Interviewer: Let's open on the starting design. The target is the DUF7344 domain-containing protein from Halalkalicoccus, and the stretch used here may be only one domain of it: MNTRTVPSGLSLDTVFRVLSERRKRHVLYALRGAEGNAMTVKQLARRVRELEGSGMDENALKRIAEDLRERHIPELVATDAVEYDERSETARYHSVPSLEEWLEHAEYKELGRVVS
The binder is a nanobody, and it begins as: QVQLVESGGGSVQAGGSLRLSCAASGNILSFHRVGWFRQAPGKEREGVAALDPKNGITYYADSVKGRFTVSLDNAKNTVYLQMNSLKPEDTALYYCAARTSGSMGFWDSEEAYDYWGQGTQVTVSA

Backbone model:
Amino acid sequence: MNTRTVPSGLSLDTVFRVLSERRKRHVLYALRGAEGNAMTVKQLARRVRELEGSGMDENALKRIAEDLRERHIPELVATDAVEYDERSETARYHSVPSLEEWLEHAEYKELGRVVS
Amino acid sequence: QVQLVESGGGSVQAGGSLRLSCAASGNILSFHRVGWFRQAPGKEREGVAALDPKNGITYYADSVKGRFTVSLDNAKNTVYLQMNSLKPEDTALYYCAARTSGSMGFWDSEEAYDYWGQGTQVTVSA
Repeated sequence: MNTRTVPSGLSLDTVFRVLSERRKRHVLYALRGAEGNAMTVKQLARRVRELEGSGMDENALKRIAEDLRERHIPELVATDAVEYDERSETARYHSVPSLEEWLEHAEYKELGRVVS
Repeated sequence: QVQLVESGGGSVQAGGSLRLSCAASGNILSFHRVGWFRQAPGKEREGVAALDPKNGITYYADSVKGRFTVSLDNAKNTVYLQMNSLKPEDTALYYCAARTSGSMGFWDSEEAYDYWGQGTQVTVSA
């Protein structure tokens, strides 16, 4: 076996670290289910609000969007599970095999559905 | 300045295989991403595959998933694109590109890459 072959995927520790946080799971579910696996921050905040059952409070959407920009998206980008383009404010999910398997299972257990 | 030199292009019949090489003048492990793009006659250049050298994460266009594999040989300071099950629509000039600075943009966006090779031709006959 050639040792210079780079393994495809994230370490198990990284996968579980990402999946341990409810907001990060919701972001990944939303992006994975979107056309082109991508959403703007505004679209993502609306989808996350729906998933979390947040109230109709006008400030909830604004707060979620701020949290996404300041914390969740940067942390997901650092894992390479998500790419982010500042100009369009668009996040895109990158399917990594090891994360994909766990993410699909988590979504089934948490929301009761399987995304393709 | 970083220099990228592609090689390995050529002509092959449909169903055949080719391996492209991208040799870099700088330390390839210091790059944030190395990508492969292609441009068919009369079309815009498009992203094909990419690799992040530090963690080995790979990216593929839907049109090539399962057929193409990008890999890194650190000892030779070279990134490879293994192209299997080639189709006539894979005919294009293939470019290697590198991003050496911090993350900006998507793996398949030309704007995300700082350095470009001159290209190597791949021709797939029916």
Numbering runs sequentially along each chain as shown. How does the binder sit on the target?

Designer: It touches the target with all three of its loops. In CDR3, the binder's Phe106 packs against the target's Glu83, Tyr84, Asp85, Thr90 and Arg92, which lie on strands. Beside it, Trp107 packs on Glu83, and Asp108 forms a salt bridge with Arg92. Arg33 in CDR1 pairs with Glu83. CDR2 covers the target's Asp80 and His94: Asn55 hydrogen-bonds to Asp80, Ile57 packs on both residues, Tyr59 packs on His94, and the backbone of Thr58 hydrogen-bonds to His94. Asp52 also sits close to Asp80, and both are negatively charged.

Interviewer: How far can we trust what you say about binding?

Designer: The structures and the effects on binding are all computed by a prediction model; take them as reasonable guesses, since nothing here is measured.

Interviewer: Then the first round, with the starting design as the reference. The edit is serine 109 to asparagine, in CDR3. What was the serine doing?

Designer: Ser109 has no lasting contact with the target. The edit is predicted to be neutral, so the reference stays as it is. Asn109 only grazes the target's Asp85. Elsewhere, the binder's Leu72 now packs on Val6 and Met104 on Pro74, but these additions don't change the predicted ranking. Swapping one small polar residue for another at the rim probably matters little.

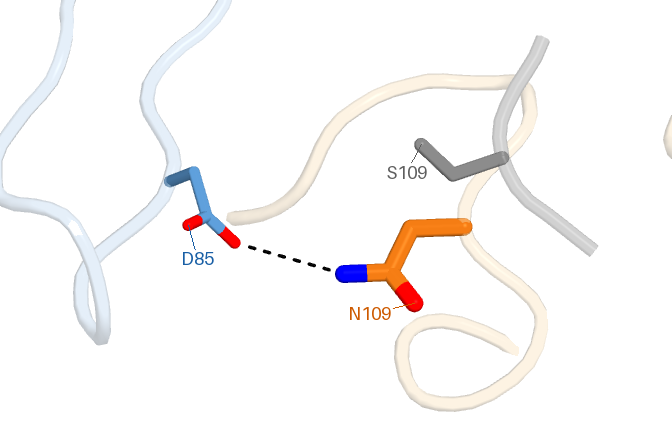
Serine 109 to asparagine on the binder (old side chain gray, new one orange), near the target's Asp85 (blue). The close-ups each come from a single predicted structure, whose polar contacts are dashed; the description keeps to bonds found in a majority of the models.

Interviewer: The next round makes two edits together: arginine 33 to glutamate in CDR1, and glycine 105 to asparagine in CDR3.

Designer: Arg33 holds the salt bridge with the target's Glu83, while Gly105 lightly touches Glu83, Tyr84 and Asp85. The pair is predicted to bind worse, and the reference is kept. The model gives no reliable placement for this variant, so its new contacts can't be read. One likely factor is charge, since Glu33 would put a negative side chain where a positive one had met Glu83. The two edits came together, though, so the loss can't be assigned to either.

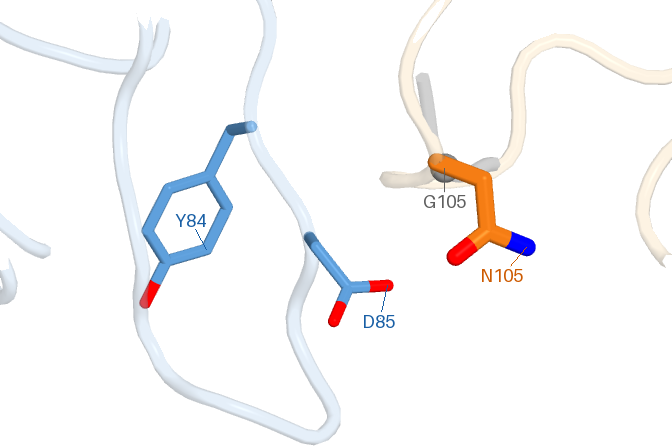
Glycine 105 to asparagine on the binder, overlaid on the earlier design's pose, with the target's Tyr84 and Asp85.

Interviewer: Another pair, both in CDR3: serine 101 to proline and glutamate 110 to proline. Do those residues reach the target?

Designer: Neither Ser101 nor Glu110 makes a steady contact with it. Even so, the pair is predicted to be beneficial, and this variant becomes the reference. The two prolines don't touch the target either. The new contacts appear in other loops: Arg33 now also forms a salt bridge with the target's Asp80, and the backbones of Asn55 and the target's Gly9 hydrogen-bond to each other. Proline is a rigid residue and may steady the loop, but the contacts don't show that, nor which of the two edits matters.

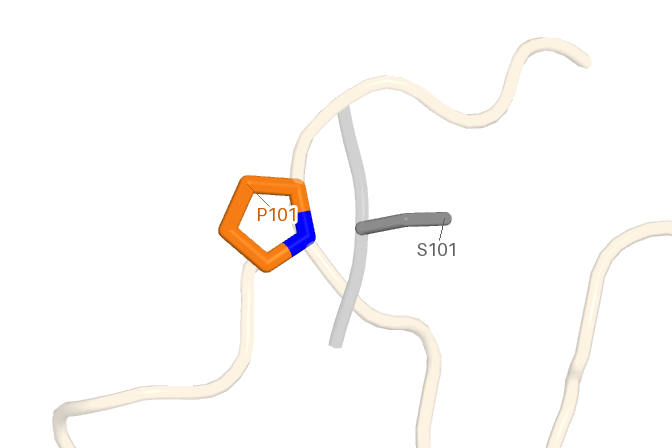
Serine 101 to proline on the binder, with the old and new binders overlaid and no target residue close enough to be drawn.

Interviewer: Now CDR1 again: histidine 32 to tyrosine.

Designer: His32 is a marginal residue here, just brushing the target's Asp80. Tyrosine in its place is predicted to be deleterious, and the reference doesn't change. The variant has no dependable pose, so there are no new contacts to compare. Tyrosine is bulkier than histidine and may fit less well beside Asp80, but that is only a guess.

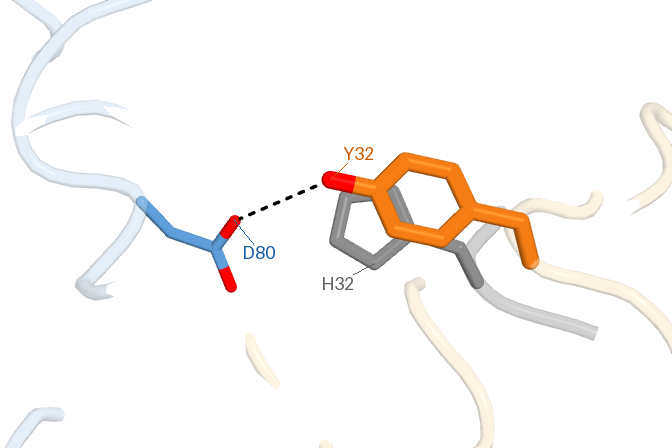
Histidine 32 to tyrosine on the binder, near the target's Asp80.

Interviewer: On to CDR2, with aspartate 52 to serine. That is the residue you placed near Asp80.

Designer: Yes, two negative charges close together, with no favorable contact recorded between them. The edit is predicted to bind far better, and it becomes the reference. Ser52 now hydrogen-bonds to the target's Asp80. Tyr59 gains hydrogen bonds to the same residue, to its side chain and its backbone, and His32 packs on Val77. The likely reason is that a small, neutral, polar side chain removes the repulsion and can bond to the acid instead. This was a single edit, so the predicted gain belongs to it.

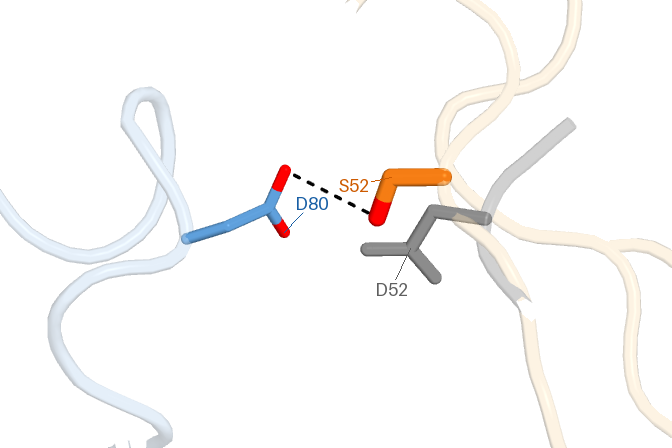
Aspartate 52 to serine on the binder, facing the target's Asp80.

Interviewer: The following round changes that same position, serine 52 to arginine, along with aspartate 108 to alanine in CDR3.

Designer: Ser52 holds its new hydrogen bond to Asp80, and Asp108 holds the salt bridge with the target's Arg92. Together the edits are predicted to be severely damaging, so the reference stands. No trustworthy pose comes out for the variant. Alanine has no charge to offer Arg92, which probably costs something. Arginine could in principle attract Asp80, but it is much larger than serine. How the loss divides between the two can't be told.

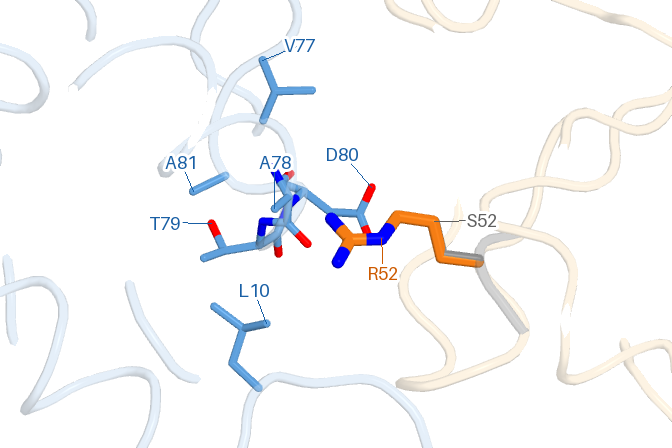
Serine 52 to arginine on the binder, overlaid on the earlier design's pose, among the target's Leu10, Val77, Ala78, Thr79, Asp80 and Ala81.

Interviewer: Position 108 comes up again, this time by itself: aspartate 108 to glutamate.

Designer: The charge is the same, on a side chain one carbon longer, and the contact at stake is again the salt bridge with Arg92. This edit is predicted to be advantageous and is carried forward as the reference. Glu108 keeps the salt bridge, though it also lies near the target's Glu83, a like charge. Met104 gains packing on Val77 and Glu86, while Tyr59 loses its hydrogen bond to the backbone of Asp80. The extra length may suit Arg92 better, or the gain may come through Met104; the contacts don't decide between them.

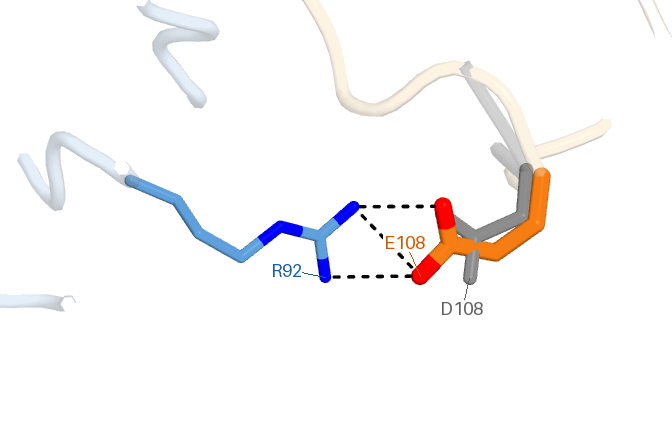
Aspartate 108 to glutamate on the binder, facing the target's Arg92.

Interviewer: Back to CDR1, with arginine 33 to serine and no companion edit.

Designer: In the current reference Arg33 has salt bridges with two target acids, Asp80 and Glu83. Serine here is predicted to be harmful, and the reference is unchanged. Ser33 reaches nothing on the target steadily. Nearby, Asn55 starts packing on Leu10 as Ile57 stops doing so. The simplest reading is that an uncharged, short side chain can't replace a positive one between two acids.

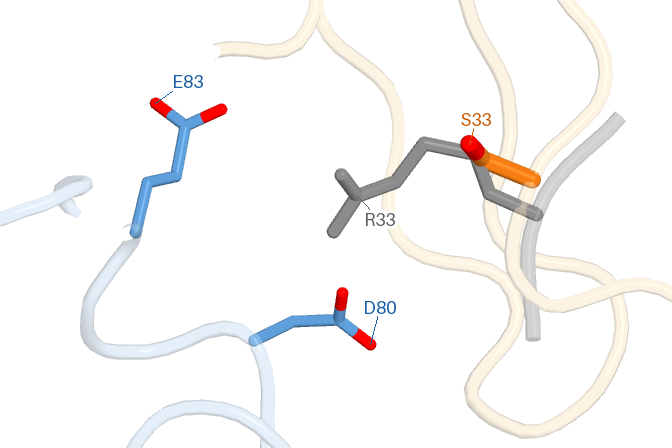
Arginine 33 to serine on the binder, near the target's Asp80 and Glu83.

Interviewer: Next is the large aromatic in CDR3: phenylalanine 106 to aspartate.

Designer: Phe106 still packs on Glu83, Tyr84, Asp85, Thr90 and Arg92. Aspartate is predicted to bind far worse, and the reference holds. The model can't place the variant with any confidence. Aspartate is small and charged, so it can't supply the same broad packing, and it would probably be repelled by Glu83 and Asp85.

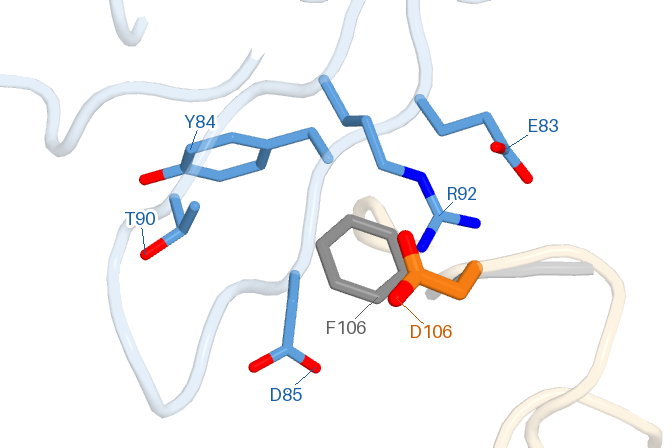
Phenylalanine 106 to aspartate on the binder, overlaid on the earlier design's pose, with the target's Glu83, Tyr84, Asp85, Thr90 and Arg92.

Interviewer: And its neighbor, glycine 105 to leucine?

Designer: Gly105 pairs backbone to backbone with the target's Tyr84. Leucine is predicted to be tolerated, with no real change, so the reference remains. Leu105 keeps that backbone bond and adds packing on Arg87. Met104 exchanges its packing on Glu86 for a backbone hydrogen bond to it, and Leu72 loses Val6. The main contact at 105 comes from the backbone, which may be why the added side chain changes so little.

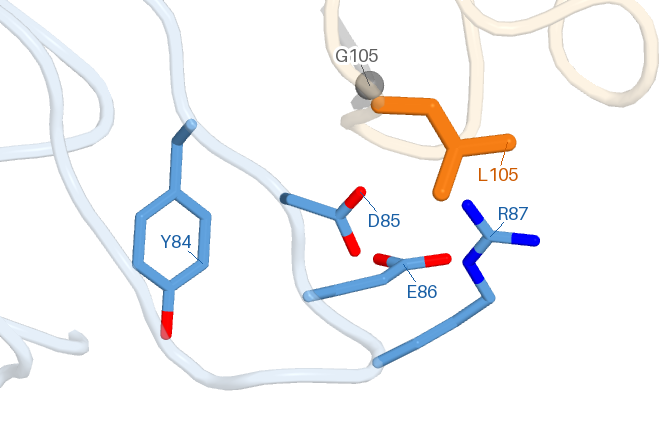
Glycine 105 to leucine on the binder, with the target's Tyr84, Asp85, Glu86 and Arg87.

Interviewer: Two CDR2 edits now: serine 52 to glutamine and glycine 56 to arginine.

Designer: Ser52 has its hydrogen bond to Asp80, and the backbone of Gly56 hydrogen-bonds to the target's Ser8. The pair is predicted to be strongly deleterious, and the reference is retained. Gln52 packs on Asp80 without the hydrogen bond, and Arg56 packs on Ser8. Arg33, Ile57 and Tyr59 all lose their contacts with Asp80. Two larger side chains probably disturb the fit around that acid, but this round can't say which is responsible.

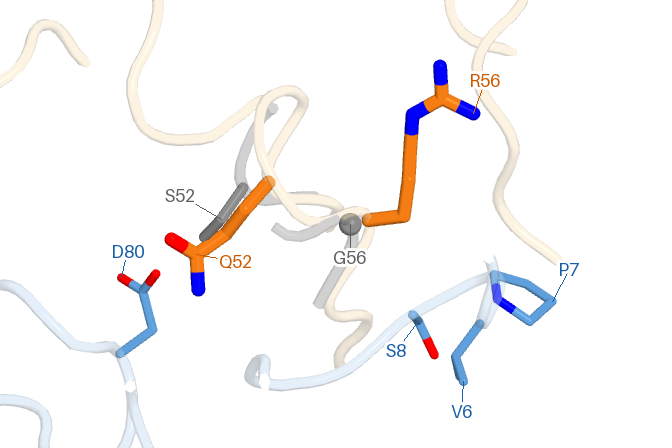
Glycine 56 to arginine and serine 52 to glutamine on the binder, with the target's Val6, Pro7, Ser8 and Asp80.

Interviewer: Then glycine 56 to serine, as a single edit.

Designer: The old contact is that same backbone hydrogen bond to Ser8. Serine is predicted to be harmless: about level with the reference, which stays. Ser56 only skims Ser8, and Leu72 no longer packs on Val6. Those contacts at the edge seem to be worth little in the prediction.

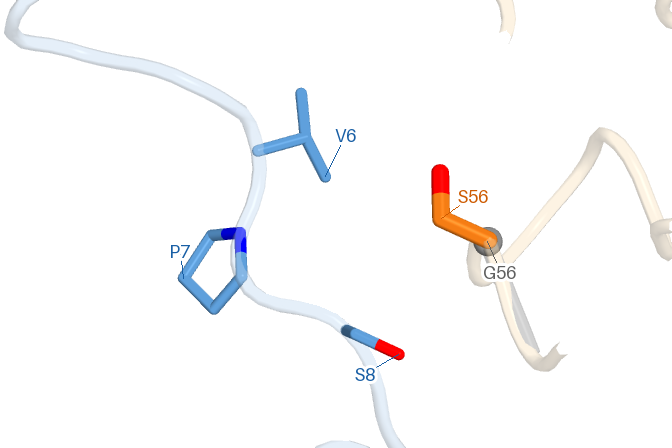
Glycine 56 to serine on the binder, near the target's Val6, Pro7 and Ser8.

Interviewer: Threonine 58 to serine, also in CDR2?

Designer: Thr58 uses its backbone to hydrogen-bond to the target's His94. The edit is predicted to be neutral, and the reference doesn't move. Ser58 makes the same bond, as might be expected when the backbone does the work and the side chain stays small and polar.

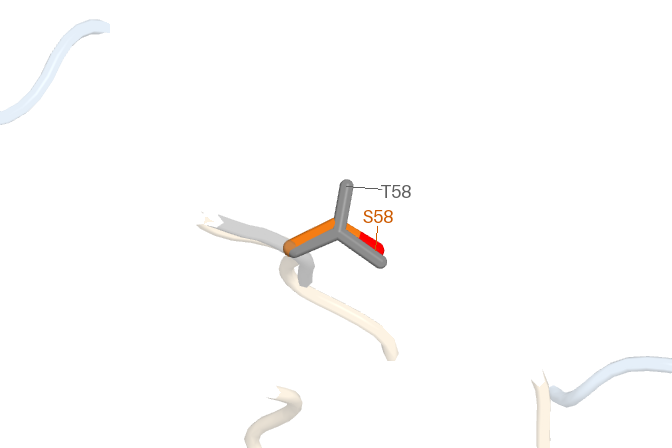
Threonine 58 to serine on the binder, with no target residue close enough to be drawn.

Interviewer: Lysine 54 to aspartate reverses a charge in the same loop. What does the lysine touch?

Designer: Only Val6 on the target, and faintly. The reversal is predicted to be tolerated, at no clear gain or cost, so the reference is kept. Asp54 has no steady contact at all. The charge here probably has no close partner to please or offend.

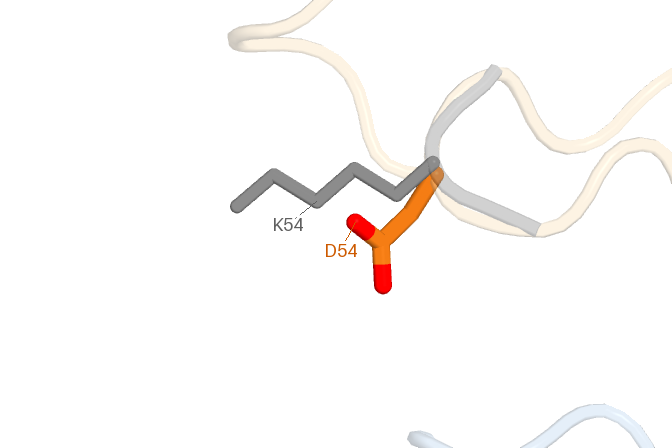
Lysine 54 to aspartate on the binder, with no target residue close enough to be drawn.

Interviewer: Position 56 once more, now glycine to glutamate.

Designer: Again the backbone bond to Ser8 is what could be lost. Glutamate is predicted to be harmless, and the reference stays put. Glu56 lightly meets Val6 and Ser8, and Leu72 loses Val6. As with serine, the position appears forgiving.

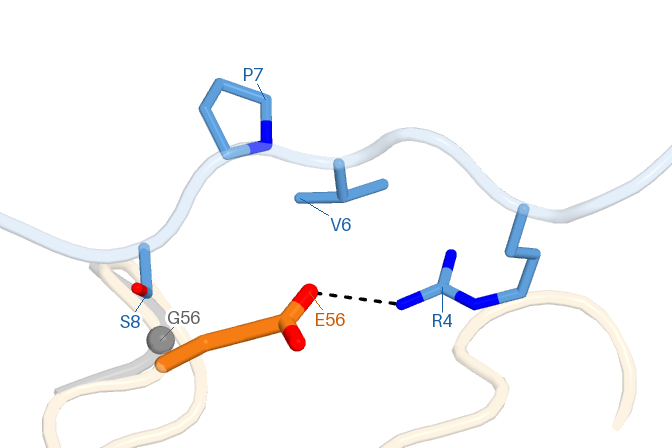
Glycine 56 to glutamate on the binder, near the target's Arg4, Val6, Pro7 and Ser8.

Interviewer: The next edit restores a starting residue: proline 110 to glutamate.

Designer: Pro110 doesn't contact the target. Going back to glutamate is predicted to be neutral, and the reference is unchanged. Glu110 makes no contact either. So proline 110 seems to add little in this background, which hints that proline 101 mattered more in the earlier pair, though proline 101 was never tested alone.

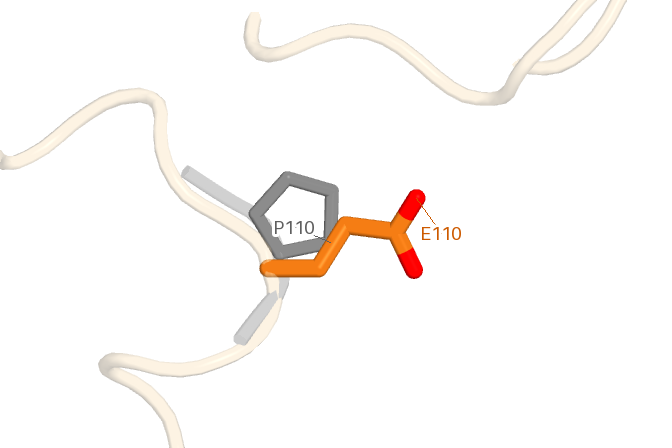
Proline 110 to glutamate on the binder, with no target residue close enough to be drawn.

Interviewer: And tyrosine 59 to proline, in CDR2?

Designer: Tyr59 hydrogen-bonds to Asp80 and packs on Glu83 and His94. Proline is predicted to be far more damaging than neutral, a large loss, and the reference survives. Pro59 still packs on His94, but the hydrogen bond and the packing on Glu83 are gone. Thr58 loses its backbone bond to His94, and Ile57 its packing on Gly9, while His32 gains packing on Asp80. Proline has neither the aromatic ring nor the hydroxyl group, which likely explains much of it.

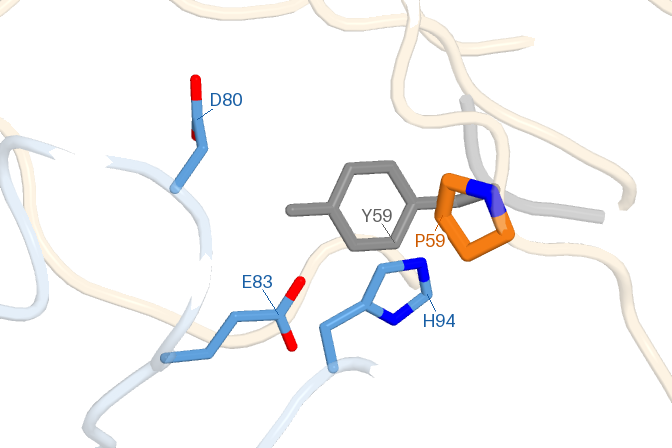
Tyrosine 59 to proline on the binder, with the target's Asp80, Glu83 and His94.

Interviewer: That was the last round. Which design ends up best?

Designer: The reference set by aspartate 108 to glutamate. It differs from the start by serine 52, proline 101, glutamate 108 and proline 110, and it is predicted to bind far better than the starting design. Its sequence is: QVQLVESGGGSVQAGGSLRLSCAASGNILSFHRVGWFRQAPGKEREGVAALSPKNGITYYADSVKGRFTVSLDNAKNTVYLQMNSLKPEDTALYYCAARTPGSMGFWESPEAYDYWGQGTQVTVSA

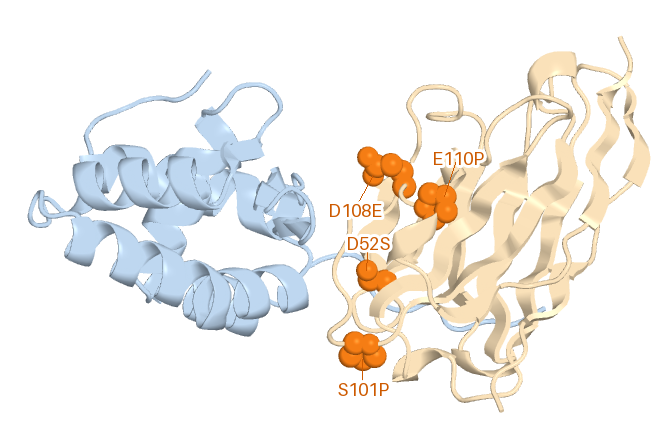
The whole final complex, with the target pale blue, the binder pale orange, and the side chains that differ from the start as orange spheres.

Interviewer: So what does this target want from a binder?

Designer: The predictions favor matching its charges and filling its strand surface. Facing the target's Asp80, position 52 does best with a small, neutral, polar side chain: serine clearly beats aspartate, while arginine and glutamine appeared only in losing pairs. Position 33 favors a positive side chain for Asp80 and Glu83. Position 108 favors an acid for Arg92, with glutamate ahead of aspartate; alanine was tried only alongside another edit.

Position 106 calls for a large aromatic across the strands, and position 59 for tyrosine, which both packs and hydrogen-bonds. Histidine 32 is better left alone than made tyrosine, though the reason is unclear.

The single edits tried at 54, 56, 58, 105, 109 and 110 change little, so those positions look like places for modest variation. What to avoid is an acid facing Asp80 or Glu83 without a compensating partner, the loss of the aromatics at 59 and 106, and bulk near Asp80, with the last point less certain because those edits came in pairs.